# Side-chain changes in a minibinder against NrdH-redoxin

The target is NrdH-redoxin from the TACK group, possibly a single domain of the protein.

Target sequence: MERIKRKLRVYTTPKCIRCRQLKRWLKIKGFEFEELDLSNTEVQADLVMKDVYSTSSPILEVGKRFIMANEIFEGERLNEKVLQEALEASSR

Starting minibinder: NNSRLFEFFSREDLARLRRRVLRWVKPIAKQLGMSPDTVEERIDEVIRYILERLERRRERRRRRR

Backbone model:
Amino acid sequence: MERIKRKLRVYTTPKCIRCRQLKRWLKIKGFEFEELDLSNTEVQADLVMKDVYSTSSPILEVGKRFIMANEIFEGERLNEKVLQEALEASSR
Amino acid sequence: NNSRLFEFFSREDLARLRRRVLRWVKPIAKQLGMSPDTVEERIDEVIRYILERLERRRERRRRRR
């Protein structure tokens, strides 16, 4: 019965190198996630309504928390410390 | 009399909403290579969807009479 209870969503755009990096990292770590397309009008509207500001992709939603691209990445590298802390905090 | 009963839809609120949607959509549109015309259509669509969602969440028409 061990399944990840928290809902993980990755908001991506087409042809996004950073999005592929995040998705790969999540898959290697064994996380399941739903992928949502930021080019989709309803997705954009939902995020605006949730007061989620983004200047770029990807965006990671963990539970009720949104982690933006500038937090997910430090320069061109994934900020693994931030990601691991956010994922572990949600599981608690 | 505003029978729609949505205070968020004043002209100032709509302008603020549009600027917010534009600020949100513009970086993504640039990343996607969208034309200026497509960006404008997308902004209008996002605004329309938000207004419809806000109207449903704020069904106060009966209270305002």

All structures here are models, and the effects on binding are computed from them rather than measured.

## Trial 1: R42→L

The starting design is the first incumbent, the design against which a change is judged. Its R42, in helix 3, hydrogen-bonds to the target's T41 and S39 backbone and rests against T41 and Q44. With leucine there, the design is predicted to bind far more weakly and is rejected. The model finds no reliable placement for it. Leucine's side chain cannot form hydrogen bonds, which probably leaves this polar patch without a partner.

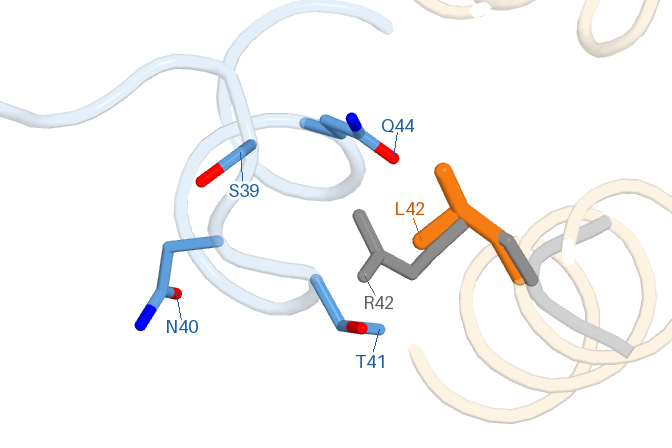
R42→L near target S39, N40, T41 and Q44, with the variant overlaid on the earlier pose, the old side chain gray, the new one orange and target residues blue. Only one of the repeated predictions is pictured each time, with dashes for its possible hydrogen bonds; some don't hold up in repeat predictions, and the text doesn't count them.

## Trial 2: L32→E

L32, in the binder's helix 2, lies against the target's loop residues P14 and S39. Glutamate reduces predicted binding, so leucine stays. The variant's position on the target is uncertain, but a charged group would plausibly be a poor neighbor for the nonpolar proline ring.

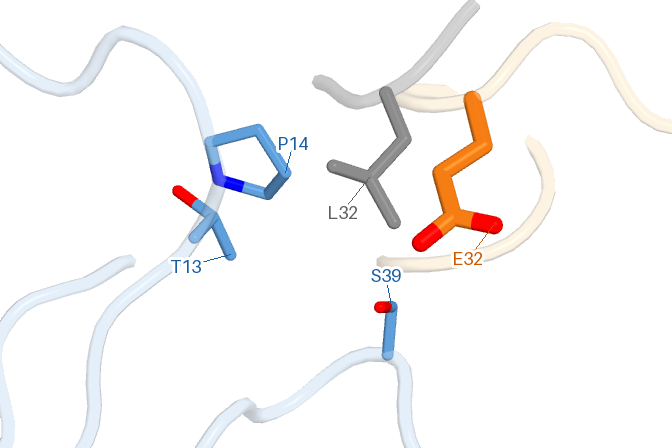
L32→E beside target T13, P14 and S39.

## Trial 3: I28→V

One turn earlier in helix 2, the binder's I28 meets the target's L38. The modelled interface deteriorates with valine, and isoleucine is retained. No dependable binding arrangement emerges, so the cause is conjectural: valine, one carbon shorter, may fail to reach L38.

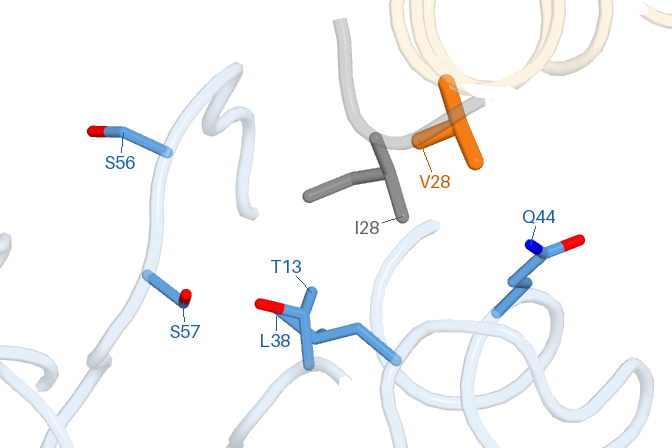
I28→V with target T13, L38, Q44, S56 and S57.

## Trial 4: W24→F

The binder's W24, in helix 2, nestles among target L38, Q44, L47, V48, Y53 and S54 and hydrogen-bonds to the V52 backbone. The phenylalanine variant is predicted to bind more tightly and becomes the incumbent.

F24 touches Q44, L47, V48, V52 and S54, giving up the hydrogen bond and, in this model, L38 and Y53. The binder's R42 also stops resting against Q44. The smaller ring may sit more comfortably in this partly hydrophobic site, enough to outweigh those losses.

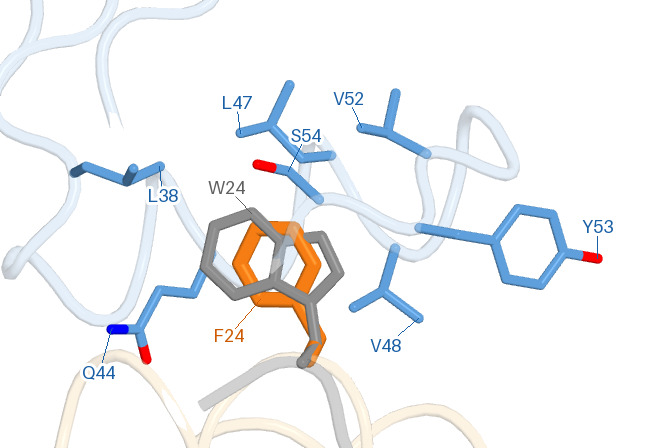
W24→F among target L38, Q44, L47, V48, V52, Y53 and S54.

## Trial 5: Q31→R

Q31, in binder helix 2, hydrogen-bonds to the target's loop residue T13. With arginine, predicted binding is essentially unchanged, and the incumbent stands. R31 only grazes T13. Nearby, binder F24 and I28 take over from P27 in touching target T55, and I28 also reaches Q44. Either the hydrogen bond is worth little or these shifts compensate for it.

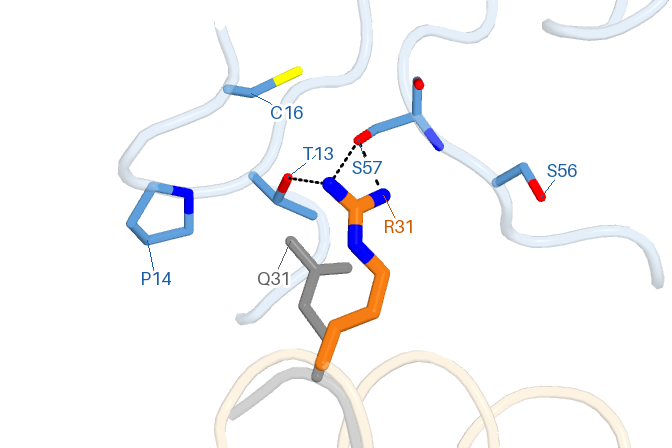
Q31→R near target T13, P14, C16, S56 and S57.

## Trial 6: I50→L

From helix 3, the binder's I50 covers a hydrophobic patch formed by A45, V48 and M49 on the target's helix. Its isomer leucine is predicted to bind more weakly and is dropped. L50 meets the same residues, so the contacts alone do not explain the loss. Isoleucine branches closer to the backbone and may fit this surface more closely.

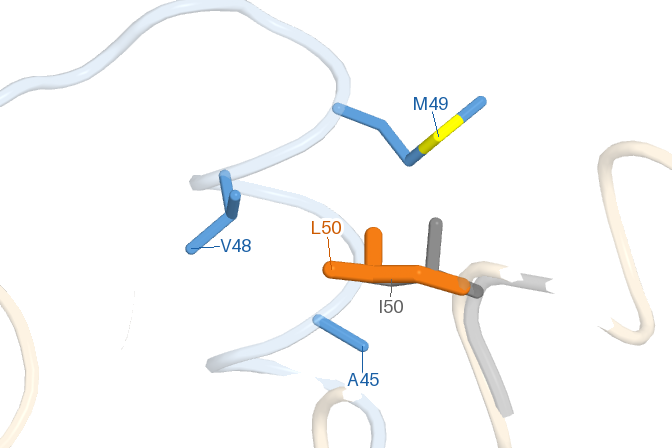
I50→L against target A45, V48 and M49.

## Trial 7: R20→W

R20, in binder helix 2, forms a salt bridge with the target's D51 and a hydrogen bond with Y53. Tryptophan sharply reduces predicted binding, and arginine remains.

W20 leans on target V48 and Y53 but makes neither polar interaction, and binder R42 loses hydrogen bonds to target T41 and Q44. The likely lesson is that added nonpolar contact cannot replace a positive charge facing D51.

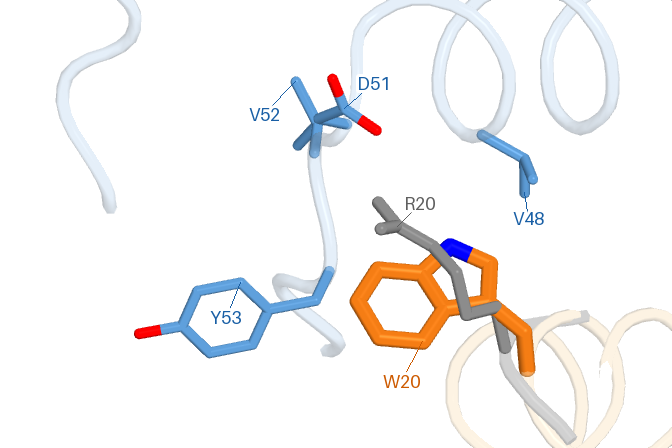
R20→W beside target V48, D51, V52 and Y53.

## Trial 8: Y49→L

The binder's Y49, in helix 3, rests on E42 and A45 of the target's helix. Leucine improves predicted binding and is carried forward with F24.

L49 keeps both neighbors and adds target T41. A compact aliphatic group may suit the surface around the small A45 better than a bulky ring does. Binder R42 again loses its hydrogen bonds to T41 and Q44, which suggests that this loss was not the main problem in trial 7.

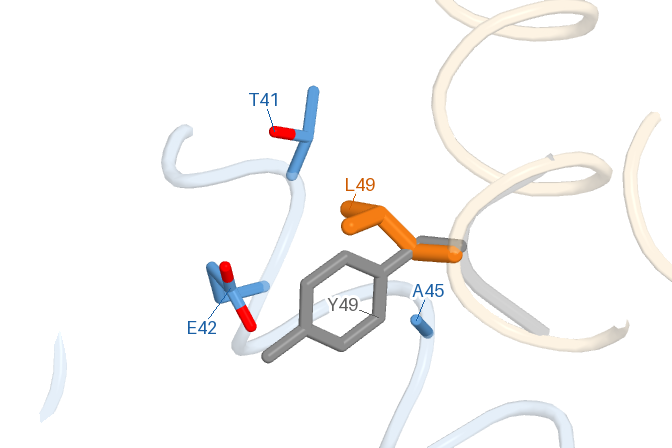
Y49→L against target T41, E42 and A45.

## Trial 9: F24→W

The binder's F24 contacts target Q44, L47, V48, V52 and S54. When tryptophan returns, now alongside L49, the modelled interface deteriorates, so F24 is kept.

W24 regains L38, Y53 and the hydrogen bond to the V52 backbone, but leaves S54, while binder I28 loses touch with L38. The larger ring may crowd its neighbor out. Phenylalanine is thus favored in both backgrounds, although tryptophan offers the richer set of interactions.

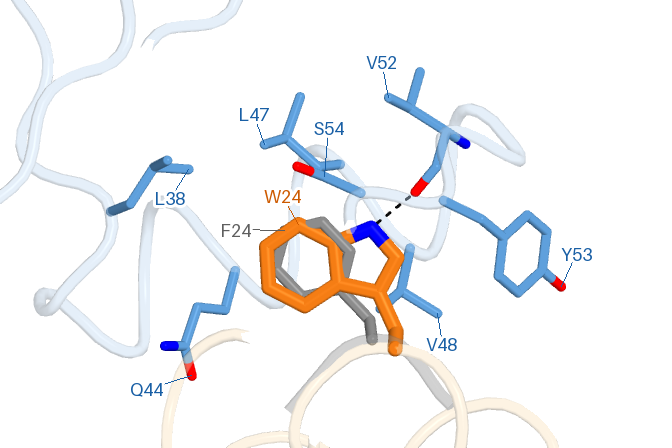
F24→W among target L38, Q44, L47, V48, V52, Y53 and S54.

## Trial 10: L49→I

The binder's L49 sits against target T41, E42 and A45. Isoleucine leaves predicted binding about level, and the incumbent keeps leucine. I49 has the same partners, and binder L32 picks up target P14. Unlike position 50, this site appears to accept either branching pattern in a medium-sized aliphatic side chain.

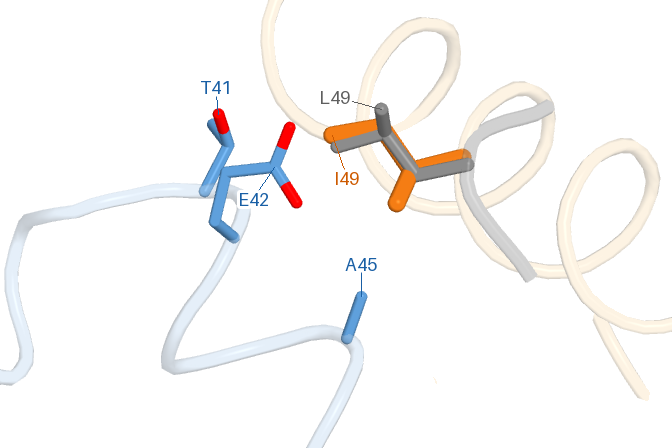
L49→I against target T41, E42 and A45.

## Trial 11: L32→F

In the incumbent, binder L32 touches the target's S39. The phenylalanine variant is predicted to bind more weakly and is set aside. F32 reaches both P14 and S39, so lost contact is not the explanation. Taken with trial 2, the result suggests that these loops prefer a nonpolar side chain of moderate size.

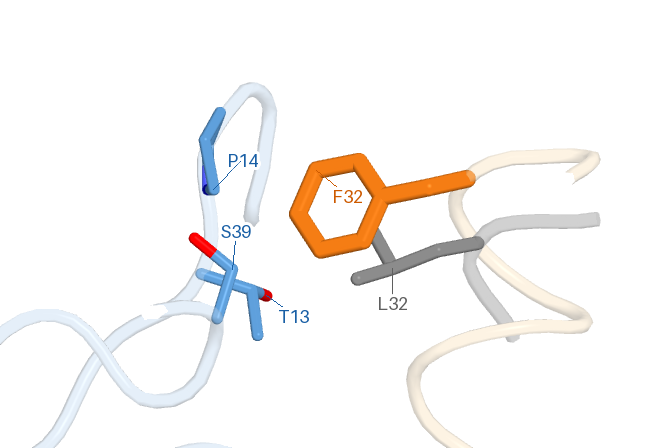
L32→F beside target T13, P14 and S39.

## Trial 12: I50→M

Methionine now replaces the binder's I50 over target A45, V48 and M49. Predicted binding is reduced, and I50 stays. M50 keeps all those neighbors, and binder L32 gains target P14, so the contacts again give no cause. As with leucine, hydrophobicity alone seems insufficient without isoleucine's shape.

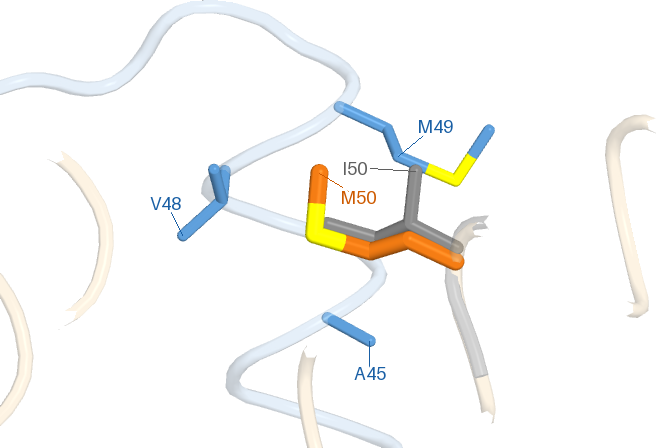
I50→M against target A45, V48 and M49.

## Trial 13: L54→M

L54, a turn further along binder helix 3, touches the target's M49. Methionine makes no appreciable difference to predicted binding and is not adopted. M54 preserves that contact. Elsewhere, binder Q31 and L32 settle against target T13 and P14, while P27 leaves T55. This peripheral position probably asks less of side-chain shape than position 50 does.

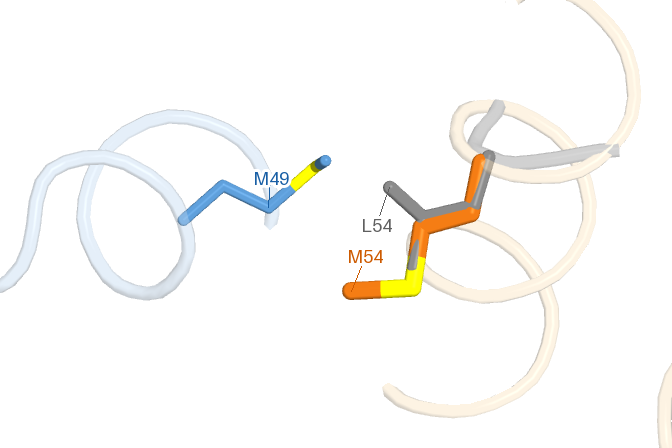
L54→M next to target M49.

## Trial 14: I28→M

The binder's I28, which contacts target L38, changes to methionine. The modelled interface deteriorates, leaving the incumbent in place. M28 keeps L38 and extends to T13, but binder F24 loses target V52. The longer chain may disturb the seating of the neighboring ring. Since shorter valine is also disfavored, the site seems closely matched to isoleucine.

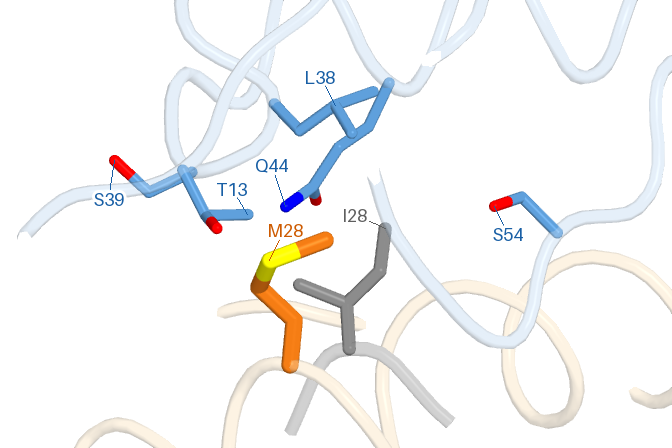
I28→M with target T13, L38, S39, Q44 and S54.

## Trial 15: R57→A

R57, in binder helix 3, merely brushes the target's M49. Predicted binding holds steady with alanine, and the incumbent is retained. A57 makes no persistent contact with the target, so the arginine probably contributes little to recognition.

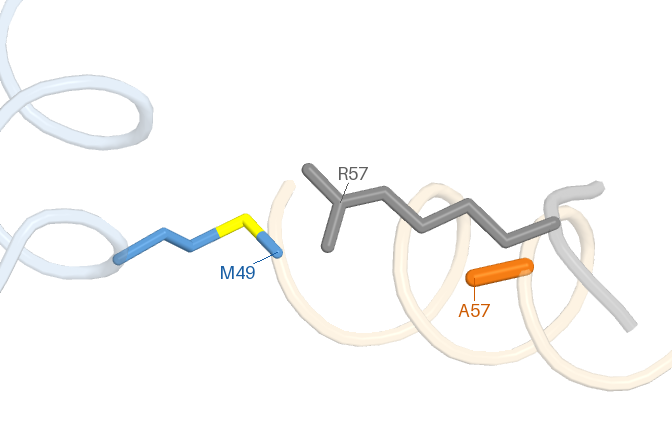
R57→A near target M49.

## Trial 16: E45→D

The binder's E45, in helix 3, lies against target T41. With the shorter aspartate, predicted binding is much the same, and glutamate stays. D45 scarcely reaches T41 and binder V46 loses it, while binder R42 gains a hydrogen bond to target Q44. These small shifts may cancel out.

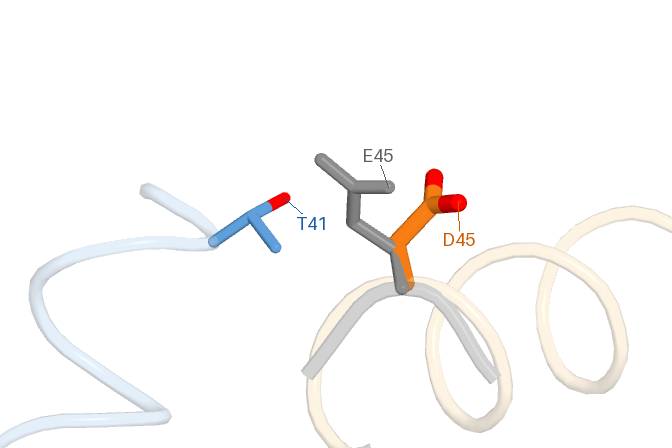
E45→D next to target T41.

## Trial 17: I50→K

Lysine takes the place of the binder's I50 on the target's A45, V48 and M49. The variant is predicted to bind far more weakly and is discarded. The model cannot place it on the target with any certainty. Burying a charge against this nonpolar patch would be costly, which may explain why the penalty exceeds those for leucine and methionine.

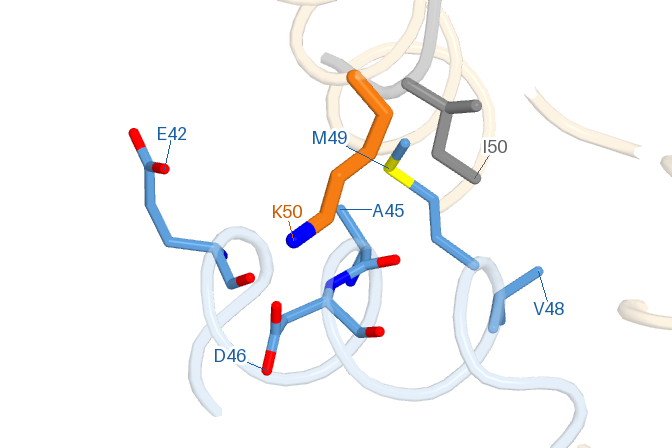
I50→K, with the variant overlaid on the earlier pose, near target E42, A45, D46, V48 and M49.

## Trial 18: R42→N

In the incumbent, binder R42 hydrogen-bonds to the backbone of target S39. With asparagine, predicted binding is improved, and the change is kept.

N42 hydrogen-bonds to target Q44 instead, and binder Q31 comes to rest against T13. Read alongside leucine in trial 1, which was tested in an earlier background, this suggests that the site needs hydrogen bonding but not a positive charge. A short amide may also cost less to immobilize than a long, flexible arginine.

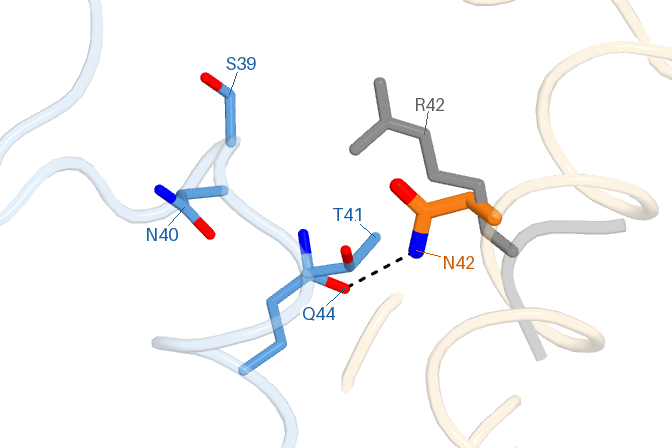
R42→N near target S39, N40, T41 and Q44.

## The final design

The best design combines W24→F, Y49→L and R42→N. It is predicted to bind far more tightly than the starting design, and its interface is modelled with confidence.

Final minibinder: NNSRLFEFFSREDLARLRRRVLRFVKPIAKQLGMSPDTVEENIDEVIRLILERLERRRERRRRRR

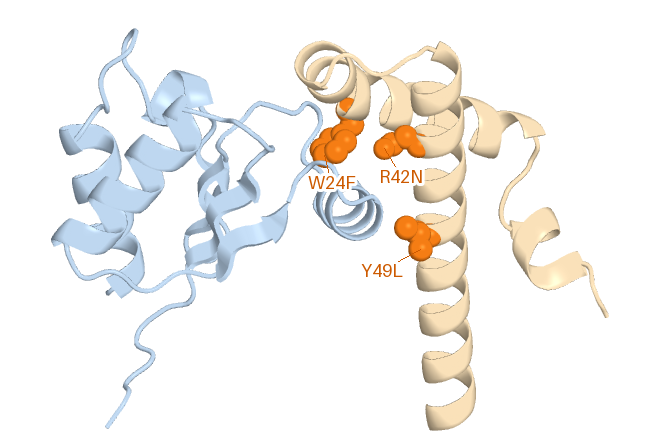
The whole final complex, with the target pale blue, the binder pale orange and side chains that differ from the start as orange spheres.

## What this target wants from a binder

The predictions favor closely fitted nonpolar side chains along the target's T41–M49 helix and its neighboring loops. On binder helix 2, phenylalanine is preferred to tryptophan at position 24, beside target L47, V48 and V52. Position 28 favors isoleucine against target L38, and position 32 favors leucine near target P14. On binder helix 3, position 50 is selective for isoleucine over the target's A45, V48 and M49, while position 49 suits leucine or isoleucine better than tyrosine.

Polar groups are favored where they have specific partners: arginine at binder position 20 for target D51, and asparagine at 42 for target Q44. Binder R53 also forms salt bridges with target E42 and D46 in the final model, though it is never varied. Binder positions 31, 45, 54 and 57 each tolerate the one alternative tried.

The predictions argue most strongly against a nonpolar replacement at binder position 20 or 42 and a charge at 50. They also disfavor glutamate or phenylalanine at 32 and a shorter or longer chain at 28. On this surface, a larger side chain that touches more of the target does not reliably improve predicted binding.